A minibinder for the PH domain of Arabidopsis BEACH domain-containing protein B

The surface covered by the binder was a patch of strands and loops, where exposed prolines, leucines and aromatic rings lay among mostly basic side chains. It belonged to the BEACH-type PH domain of BEACH domain-containing protein B from Arabidopsis thaliana.

Target sequence: VGTSEVLTSVPCVLVTPKRKLAGWLAVMKNVLHFSGEFLVEGTGGSAVFKNFSTSKGSDVTKAENKQNLVKWSSPYDSETFLDLESGNKNKKPLKKVKRHRRWKIGKVKSVHWTRYLLQYTALEIFFQESVPPVFLNFASQKNAKEVGMLIV

Starting binder: QDNYISLAERKKAAKESPYFDPNIFDSDEEIDNFLYRLFKELIYYQPKATKKEKLDHIREMLSFAKRYYQYYGRDRDRDRDRDRDRD

Here is the predicted structure of the unmutated complex.
């Protein structure tokens, strides 16, 4: 609210139990601004970063010390996202959307560094108000740590 | 294959989880869709993960789902698409 200066901007997937939005997270002084570009819902698709690492960190401490960088690319690769209902010749591209979500950093109660698809690349953010927790998956542990440190 | 987990096995593991609450889902179809989506991603992106590791992660995401729906209540998800997509 006070400033629009962007401290960092990282690729990010907003995860809910029924759907995922892939896009970008801009961290500002007082605001988290998520710009969703692709919507994944139902059984037909996936929203995971291209070249997602299969490295198996043994715990949080080892995950923090291991430099397991995932090259950032489009969150969607046509070969990565299968629509089981459409078969080979009718593969559907992911639905393009323009969805924006904003959260006030001053309302954050706590931030939990957690894993998604067995990689410690995610944050679950709890707010002081009666709103659902926000689950964000990032392209790398470094991105998740950087964002988490900016909003704690 | 050794890393394959059938839908029946996924449902059994979910129902045995202390984090599972069938009342937070509106139907068996929602449960099936949630488990199918998550398992599909695990098979594709973590093909070398063991069956136990995949099932453990499903339980973790069920715990997240339970926390998420705590704020929407069991009878509806009122704002799941309030920013209705436009072109």
């Amino acid at each position: 609210v006070g400033t629009s200066e962007v401290l960092t901007s990282v690729p990010c997937v907003l995860v809910t139990p029924k759907r995922k939005l892939a896009g970008w997270l801009a961290v500002m002084k007082n605001v988290l601004h998520f710009s969703g570009e692709f919507l994944v819902e139902g059984t037909g698709g996936s929203a995971v970063f291209k070249n997602f690492s299969t490295s198996k960190g043994s715990d949080v401490t080892k995950a923090e010390n291991k430099q397991n960088l995932v090259k950032w690319s489009s969150p969607y690769d046509s070969e990565t996202f299968l629509d089981l209902e459409s078969g080979n010749k009718n593969k559907k591209p992911l639905k393009k959307v323009k969805r924006h979500r904003r959260w006030k950093i001053g309302k954050v109660k706590s931030v939990h560094w957690t894993r998604y698809l067995l990689q410690y690349t995610a944050l679950e953010i709890f707010f002081q108000e009666s709103v659902p927790p926000v689950f964000l998956n990032f392209a790398s542990q470094k991105n998740a740590k950087e964002v988490g440190m900016l909003i704690v | 294959q050794d890393n394959y987990i059938s839908l029946a096995e996924r449902k059994k593991a979910a129902k045995e989880s202390p984090y599972f609450d069938p009342n937070i889902f509106d139907s068996d179809e929602e449960i099936d869709n949630f488990l199918y989506r998550l398992f599909k991603e695990l098979i594709y992106y973590q093909p070398k993960a063991t069956k136990k590791e995949k099932l453990d992660h499903i339980r973790e995401m069920l715990s997240f789902a339970k926390r998420y729906y705590q704020y929407y209540g069991r009878d509806r998800d009122r704002d799941r698409d309030r920013d209705r997509d436009r072109d």

The 87-residue binder laid its second and third helices across this patch, followed by a tail of alternating arginine and aspartate. Each variant was made from the template, meaning the best design so far. All structures and changes in binding were computed, and none was checked by experiment.

Variant 1. D56->E/A65->I altered helix 3, where D56 had no steady partner and A65 rested on target P17. The result was a slight predicted gain, and this became the template. E56 grazed target R115, while I65 stayed on P17. A larger hydrophobic group may have covered the proline better, though the substitutions were not tested separately.

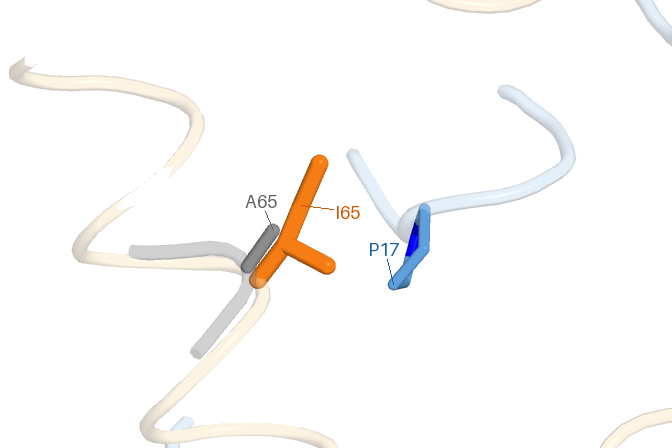
A65->I beside target P17, with the old side chain gray, the new one orange and the target blue. Throughout, dashed lines are the polar contacts of just the one model drawn; the text follows the consensus of the predictions, so the two can differ.

Variant 2. R37->D/Q46->F replaced two hydrogen-bonding side chains: R37 in helix 2 bound the backbone of target P17 and G42, and loop residue Q46 that of target S53 and L117. The pair ranked worse. The binder shifted, D37 pairing with target K92 and F46 lying against target F52, T54, L117 and Q119. Here the new contacts apparently did not make up for those lost.

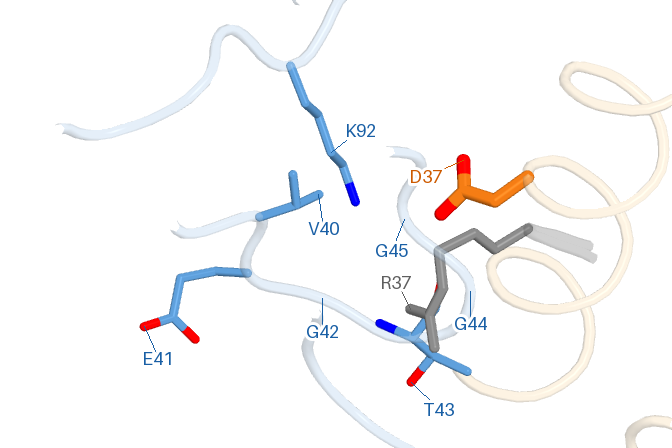
R37->D near target G42, G44, G45 and K92.

Variant 3. F64->Y/Y72->F changed a helix 3 ring touching target P133 and F135 and a loop ring touching target P132. The ranking hardly moved. Y64 hydrogen-bonded to the backbone of target V15, and F72 stayed on P132, suggesting that this contact needed no hydroxyl.

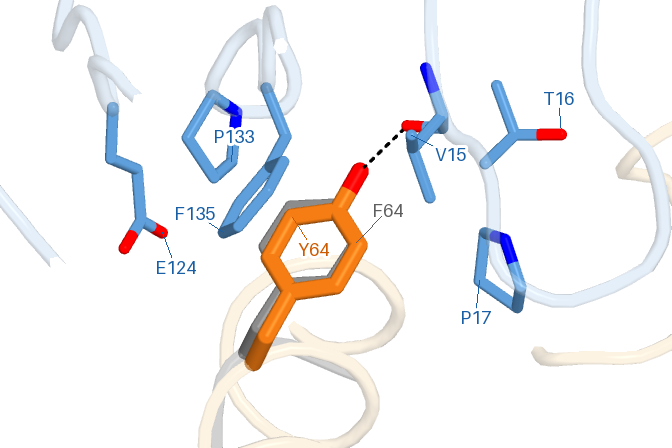
F64->Y among target V15, T16, E124 and F135.

Variant 4. L42->V shortened a helix 2 side chain lying against target L117 and L118. No change in binding was predicted. In a shifted pose V42 reached only L117, so its contact with L118 seemed dispensable.

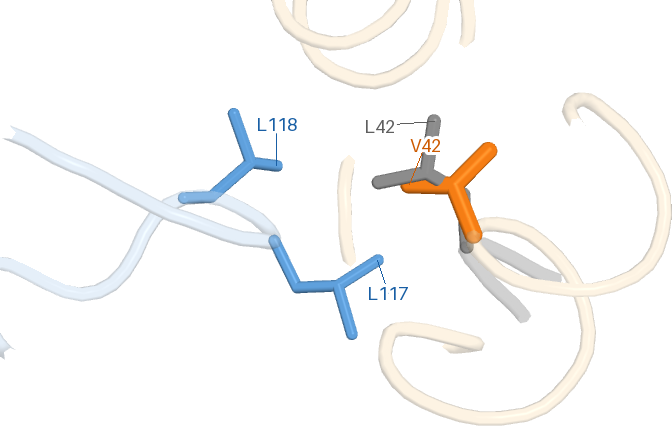
L42->V beside target L117 and L118.

Variant 5. In E56->D/R67->V/R80->Y, E56 had grazed target R115, R67 in helix 3 had paired with target E124 and touched F126, and tail residue R80 had no steady partner. The variant ranked level with the template. V67 gave up the salt bridge but touched target F126 and P133, while Y80 hydrogen-bonded to target R101. Gains and losses may have cancelled.

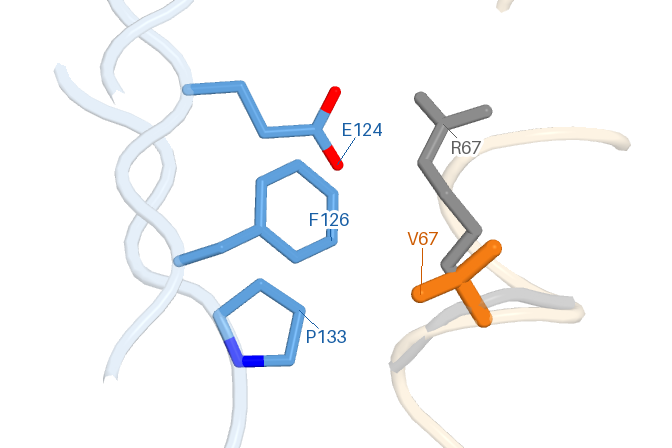
R67->V near target E124, F126 and P133.

Variant 6. Q46->D/F64->Y replaced the glutamine bonded to the backbone of target S53 and L117, and the ring on target P133 and F135. A large predicted loss followed. The binder moved, and D46 only brushed target L118 and Q119, while Y64 again bonded to target V15. Since Y64 had been tolerated in variant 3, suspicion fell on the aspartate, whose charge probably suited this leucine-bearing loop poorly.

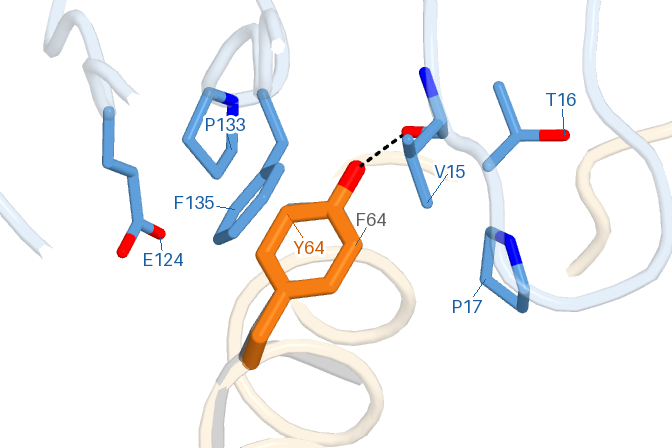
F64->Y with target V15, P17, E124 and F135.

Variant 7. K40->H changed a helix 2 lysine that leaned on target L84. It was expected neither to help nor to hurt. H40 bonded to the backbone of target L82 and touched D83, but the shifted pose separated binder Y45 from target F52, perhaps an even trade.

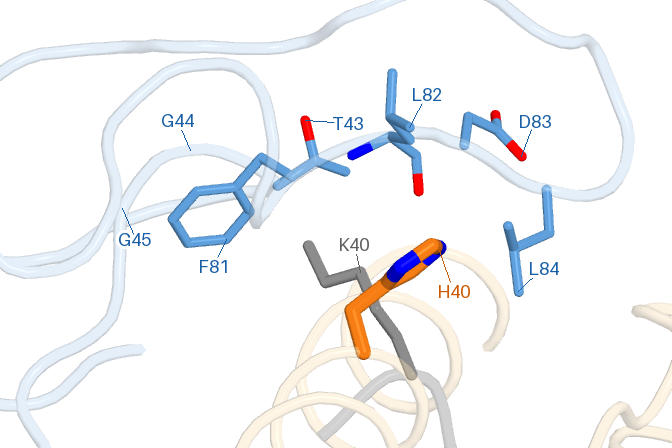
K40->H near target L82, D83 and L84.

Variant 8. K48->N/R67->Y altered a loop lysine with no steady contact and the arginine paired with target E124. The ranking was essentially unchanged. The pose shifted, N48 remained free and Y67 lay on target F126, again suggesting that the salt bridge was replaceable.

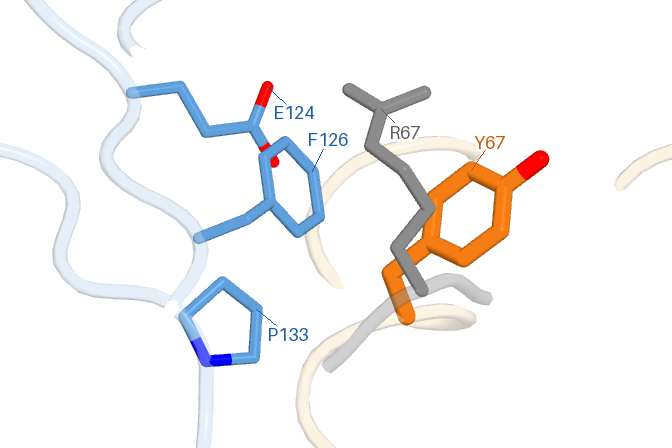
R67->Y beside target E124, F126 and P133.

Variant 9. R37->D/F39->Y/Q46->F revisited the two backbone-binding residues and added a hydroxyl to F39, a helix 2 residue without a steady partner. This ranked better and became the template. In a new pose, D37 bonded to target Y76 and K92, Y39 met target F81, and F46 lay on target L117 and Q119. Only F39->Y distinguished it from variant 2, so the tyrosine made the difference in this background, possibly by favoring the pose that reached F81.

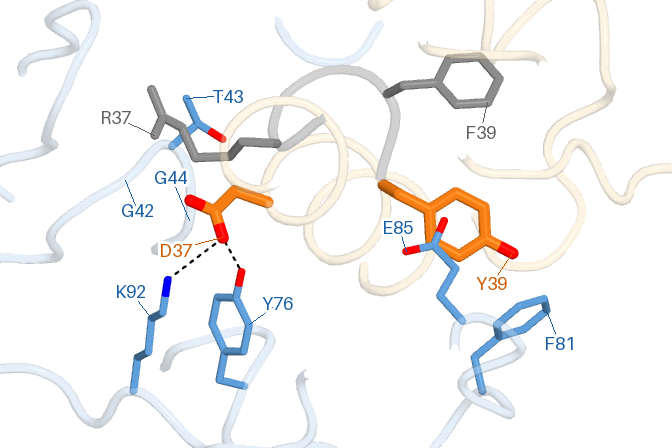
R37->D/F39->Y near target T43, Y76, F81 and K92.

Variant 10. F46->Q/E56->D restored two starting residues, where F46 had touched target L117 and Q119 and E56 had formed a salt bridge with target R115. Predicted binding held steady. Q46 regained its bond to the L117 backbone, and D56 scarcely reached R115. Position 46 could apparently engage this loop through either an amide or a ring.

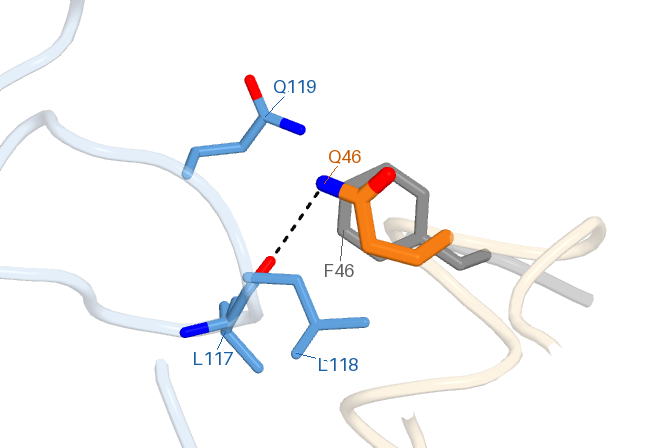
F46->Q beside target L117, L118 and Q119.

Variant 11. K54->V replaced a helix 3 lysine that had no lasting contact with the target. It was expected to help slightly and was carried forward. V54 had no partner either, but the binder shifted, bringing its D26 to target K18 and its Y44 to target L84. No direct contact explained the predicted gain.

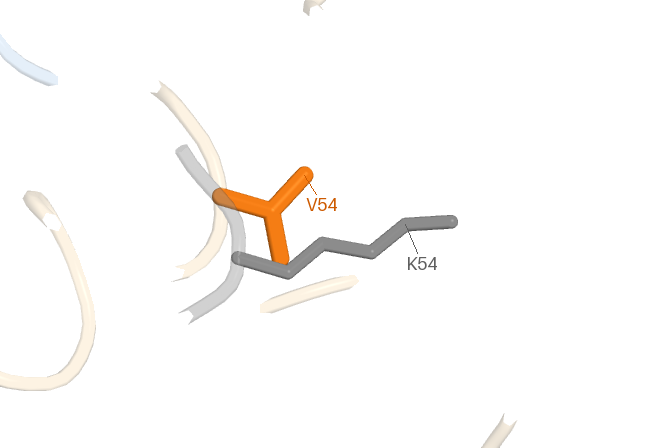
K54->V, with no target residue close enough to draw.

Variant 12. N23->S/I24->L changed a loop where N23 had no partner and the backbone of I24 bonded to target K18. The variant ranked about the same. S23 stayed free and L24 kept the bond, as was reasonable for a main-chain interaction.

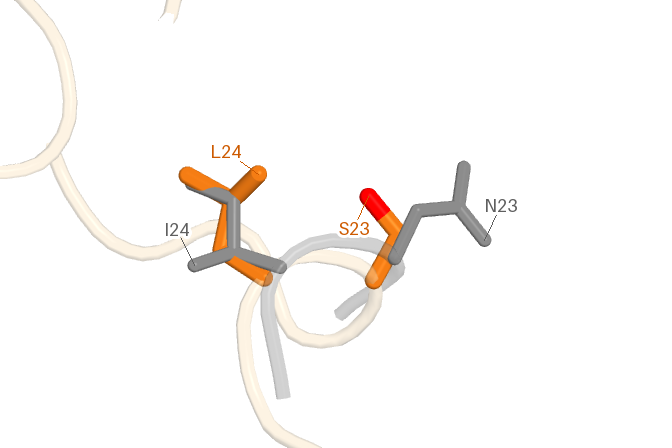
N23->S/I24->L, with no target residue near enough to show.

Variant 13. R76->Y/R84->F put aromatic rings in the tail, where R76 had grazed target K18 and R84 had no steady partner. The outcome was a predicted loss. Binder Y76 reached target P132, and F84 settled on target L21, R99 and R101. However, the pose shifted and binder D26 lost its salt bridge to target K18, so anchoring the tail may have cost better contacts elsewhere.

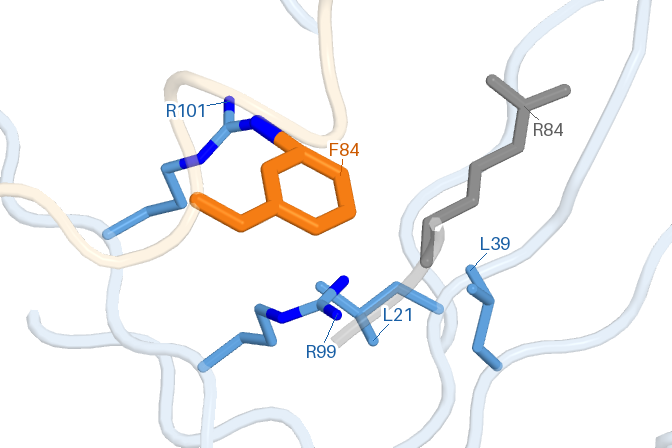
R84->F near target L21, R99 and R101, with the old binder laid onto the new pose.

Variant 14. Y68->E/G73->F replaced a helix 3 ring covering target T16, P17 and P132, and a loop glycine without contacts. Neither gain nor loss was predicted. The binder shifted, E68 lay against target P133 and the like-charged E124, and F73 found no partner. These contacts did not explain the tolerance.

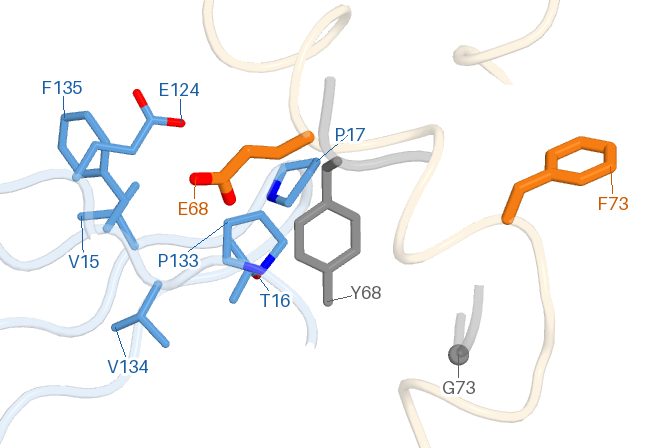
Y68->E/G73->F with target T16, P17, E124 and P133.

Variant 15. F20->Y added a hydroxyl to a loop residue with no steady target contact. The ranking stayed much as it was, probably because Y20 also remained outside the interface.

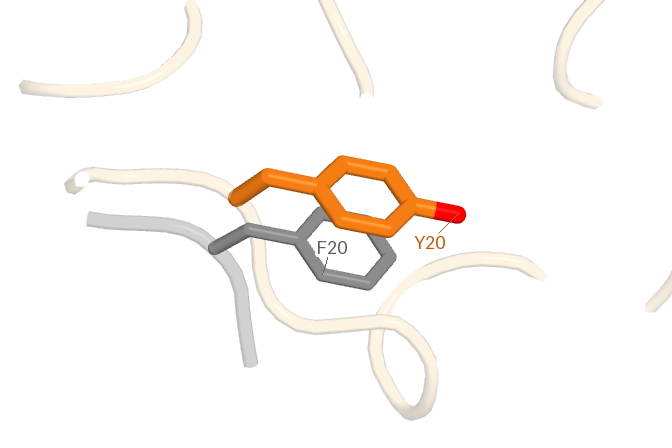
F20->Y, with no target residue within drawing range.

Variant 16. L42->I/F46->Y altered the leucine on target L117 and the ring now lying on target T54, K56 and Q119. It ranked alongside the template. In a shifted pose, I42 touched target L117 and L118, and Y46 touched L118 and Q119. Both substitutions were conservative and presumably covered the loop comparably.

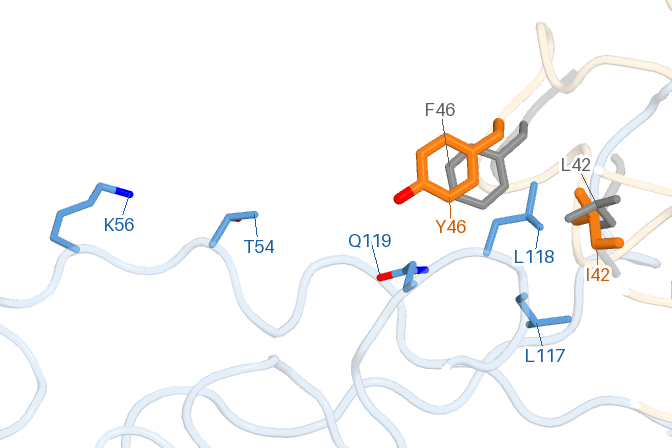
L42->I/F46->Y near target T54, K56, L117, L118 and Q119.

Variant 17. In E30->Q/Y36->R/R76->W, helix 2 residue E30 had paired with target K18, Y36 had no steady partner, and tail residue R76 had grazed the same lysine. The predicted effect was neutral. Q30 only brushed K18, and neither R36 nor W76 engaged the target. As the pose moved, a salt bridge from binder D37 to target K92 may have compensated.

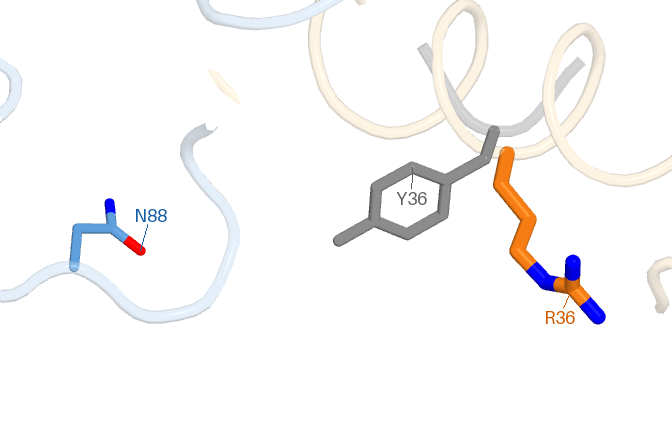
Y36->R near target N88.

The best design was variant 11, carrying R37->D/F39->Y/Q46->F/K54->V/D56->E/A65->I. It ranked far better than the start, and its interface was predicted with confidence.

Final binder: QDNYISLAERKKAAKESPYFDPNIFDSDEEIDNFLYDLYKELIYYFPKATKKEVLEHIREMLSFIKRYYQYYGRDRDRDRDRDRDRD

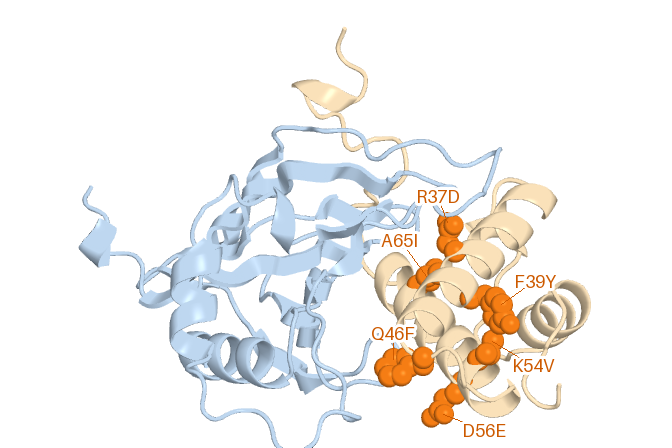
The final complex, with the target pale blue, the binder pale orange and side chains that differ from the start as orange spheres.

The predictions favored a binder that covered two largely hydrophobic patches. Binder L42, Y44, Y45, H57 and M61 supplied aliphatic and ring surfaces to the patch around target V48, F52 and Y116 to L118, while binder F64, I65, Y68, Y69 and Y71 covered the one around target P17, P132 and F135. Acidic side chains met the basic rim: binder D26 and E30 at target K18, E41 at target K20, E56 and E60 at target R115, and D79 and D81 at target R19 and R101. Not every contact seemed essential, since binder positions 30, 42, 67 and 68 all tolerated change.

The predictions also favored tyrosine at binder position 39 alongside D37 and F46, and slightly favored valine at 54, although neither Y39 nor V54 steadily touched the target in the final model. Position 46 accepted an uncharged amide or an aromatic ring. The choices to avoid, each seen only in combination, were aspartate at 46, D37 with F46 in the absence of Y39, and aromatic rings at both 76 and 84 in the tail.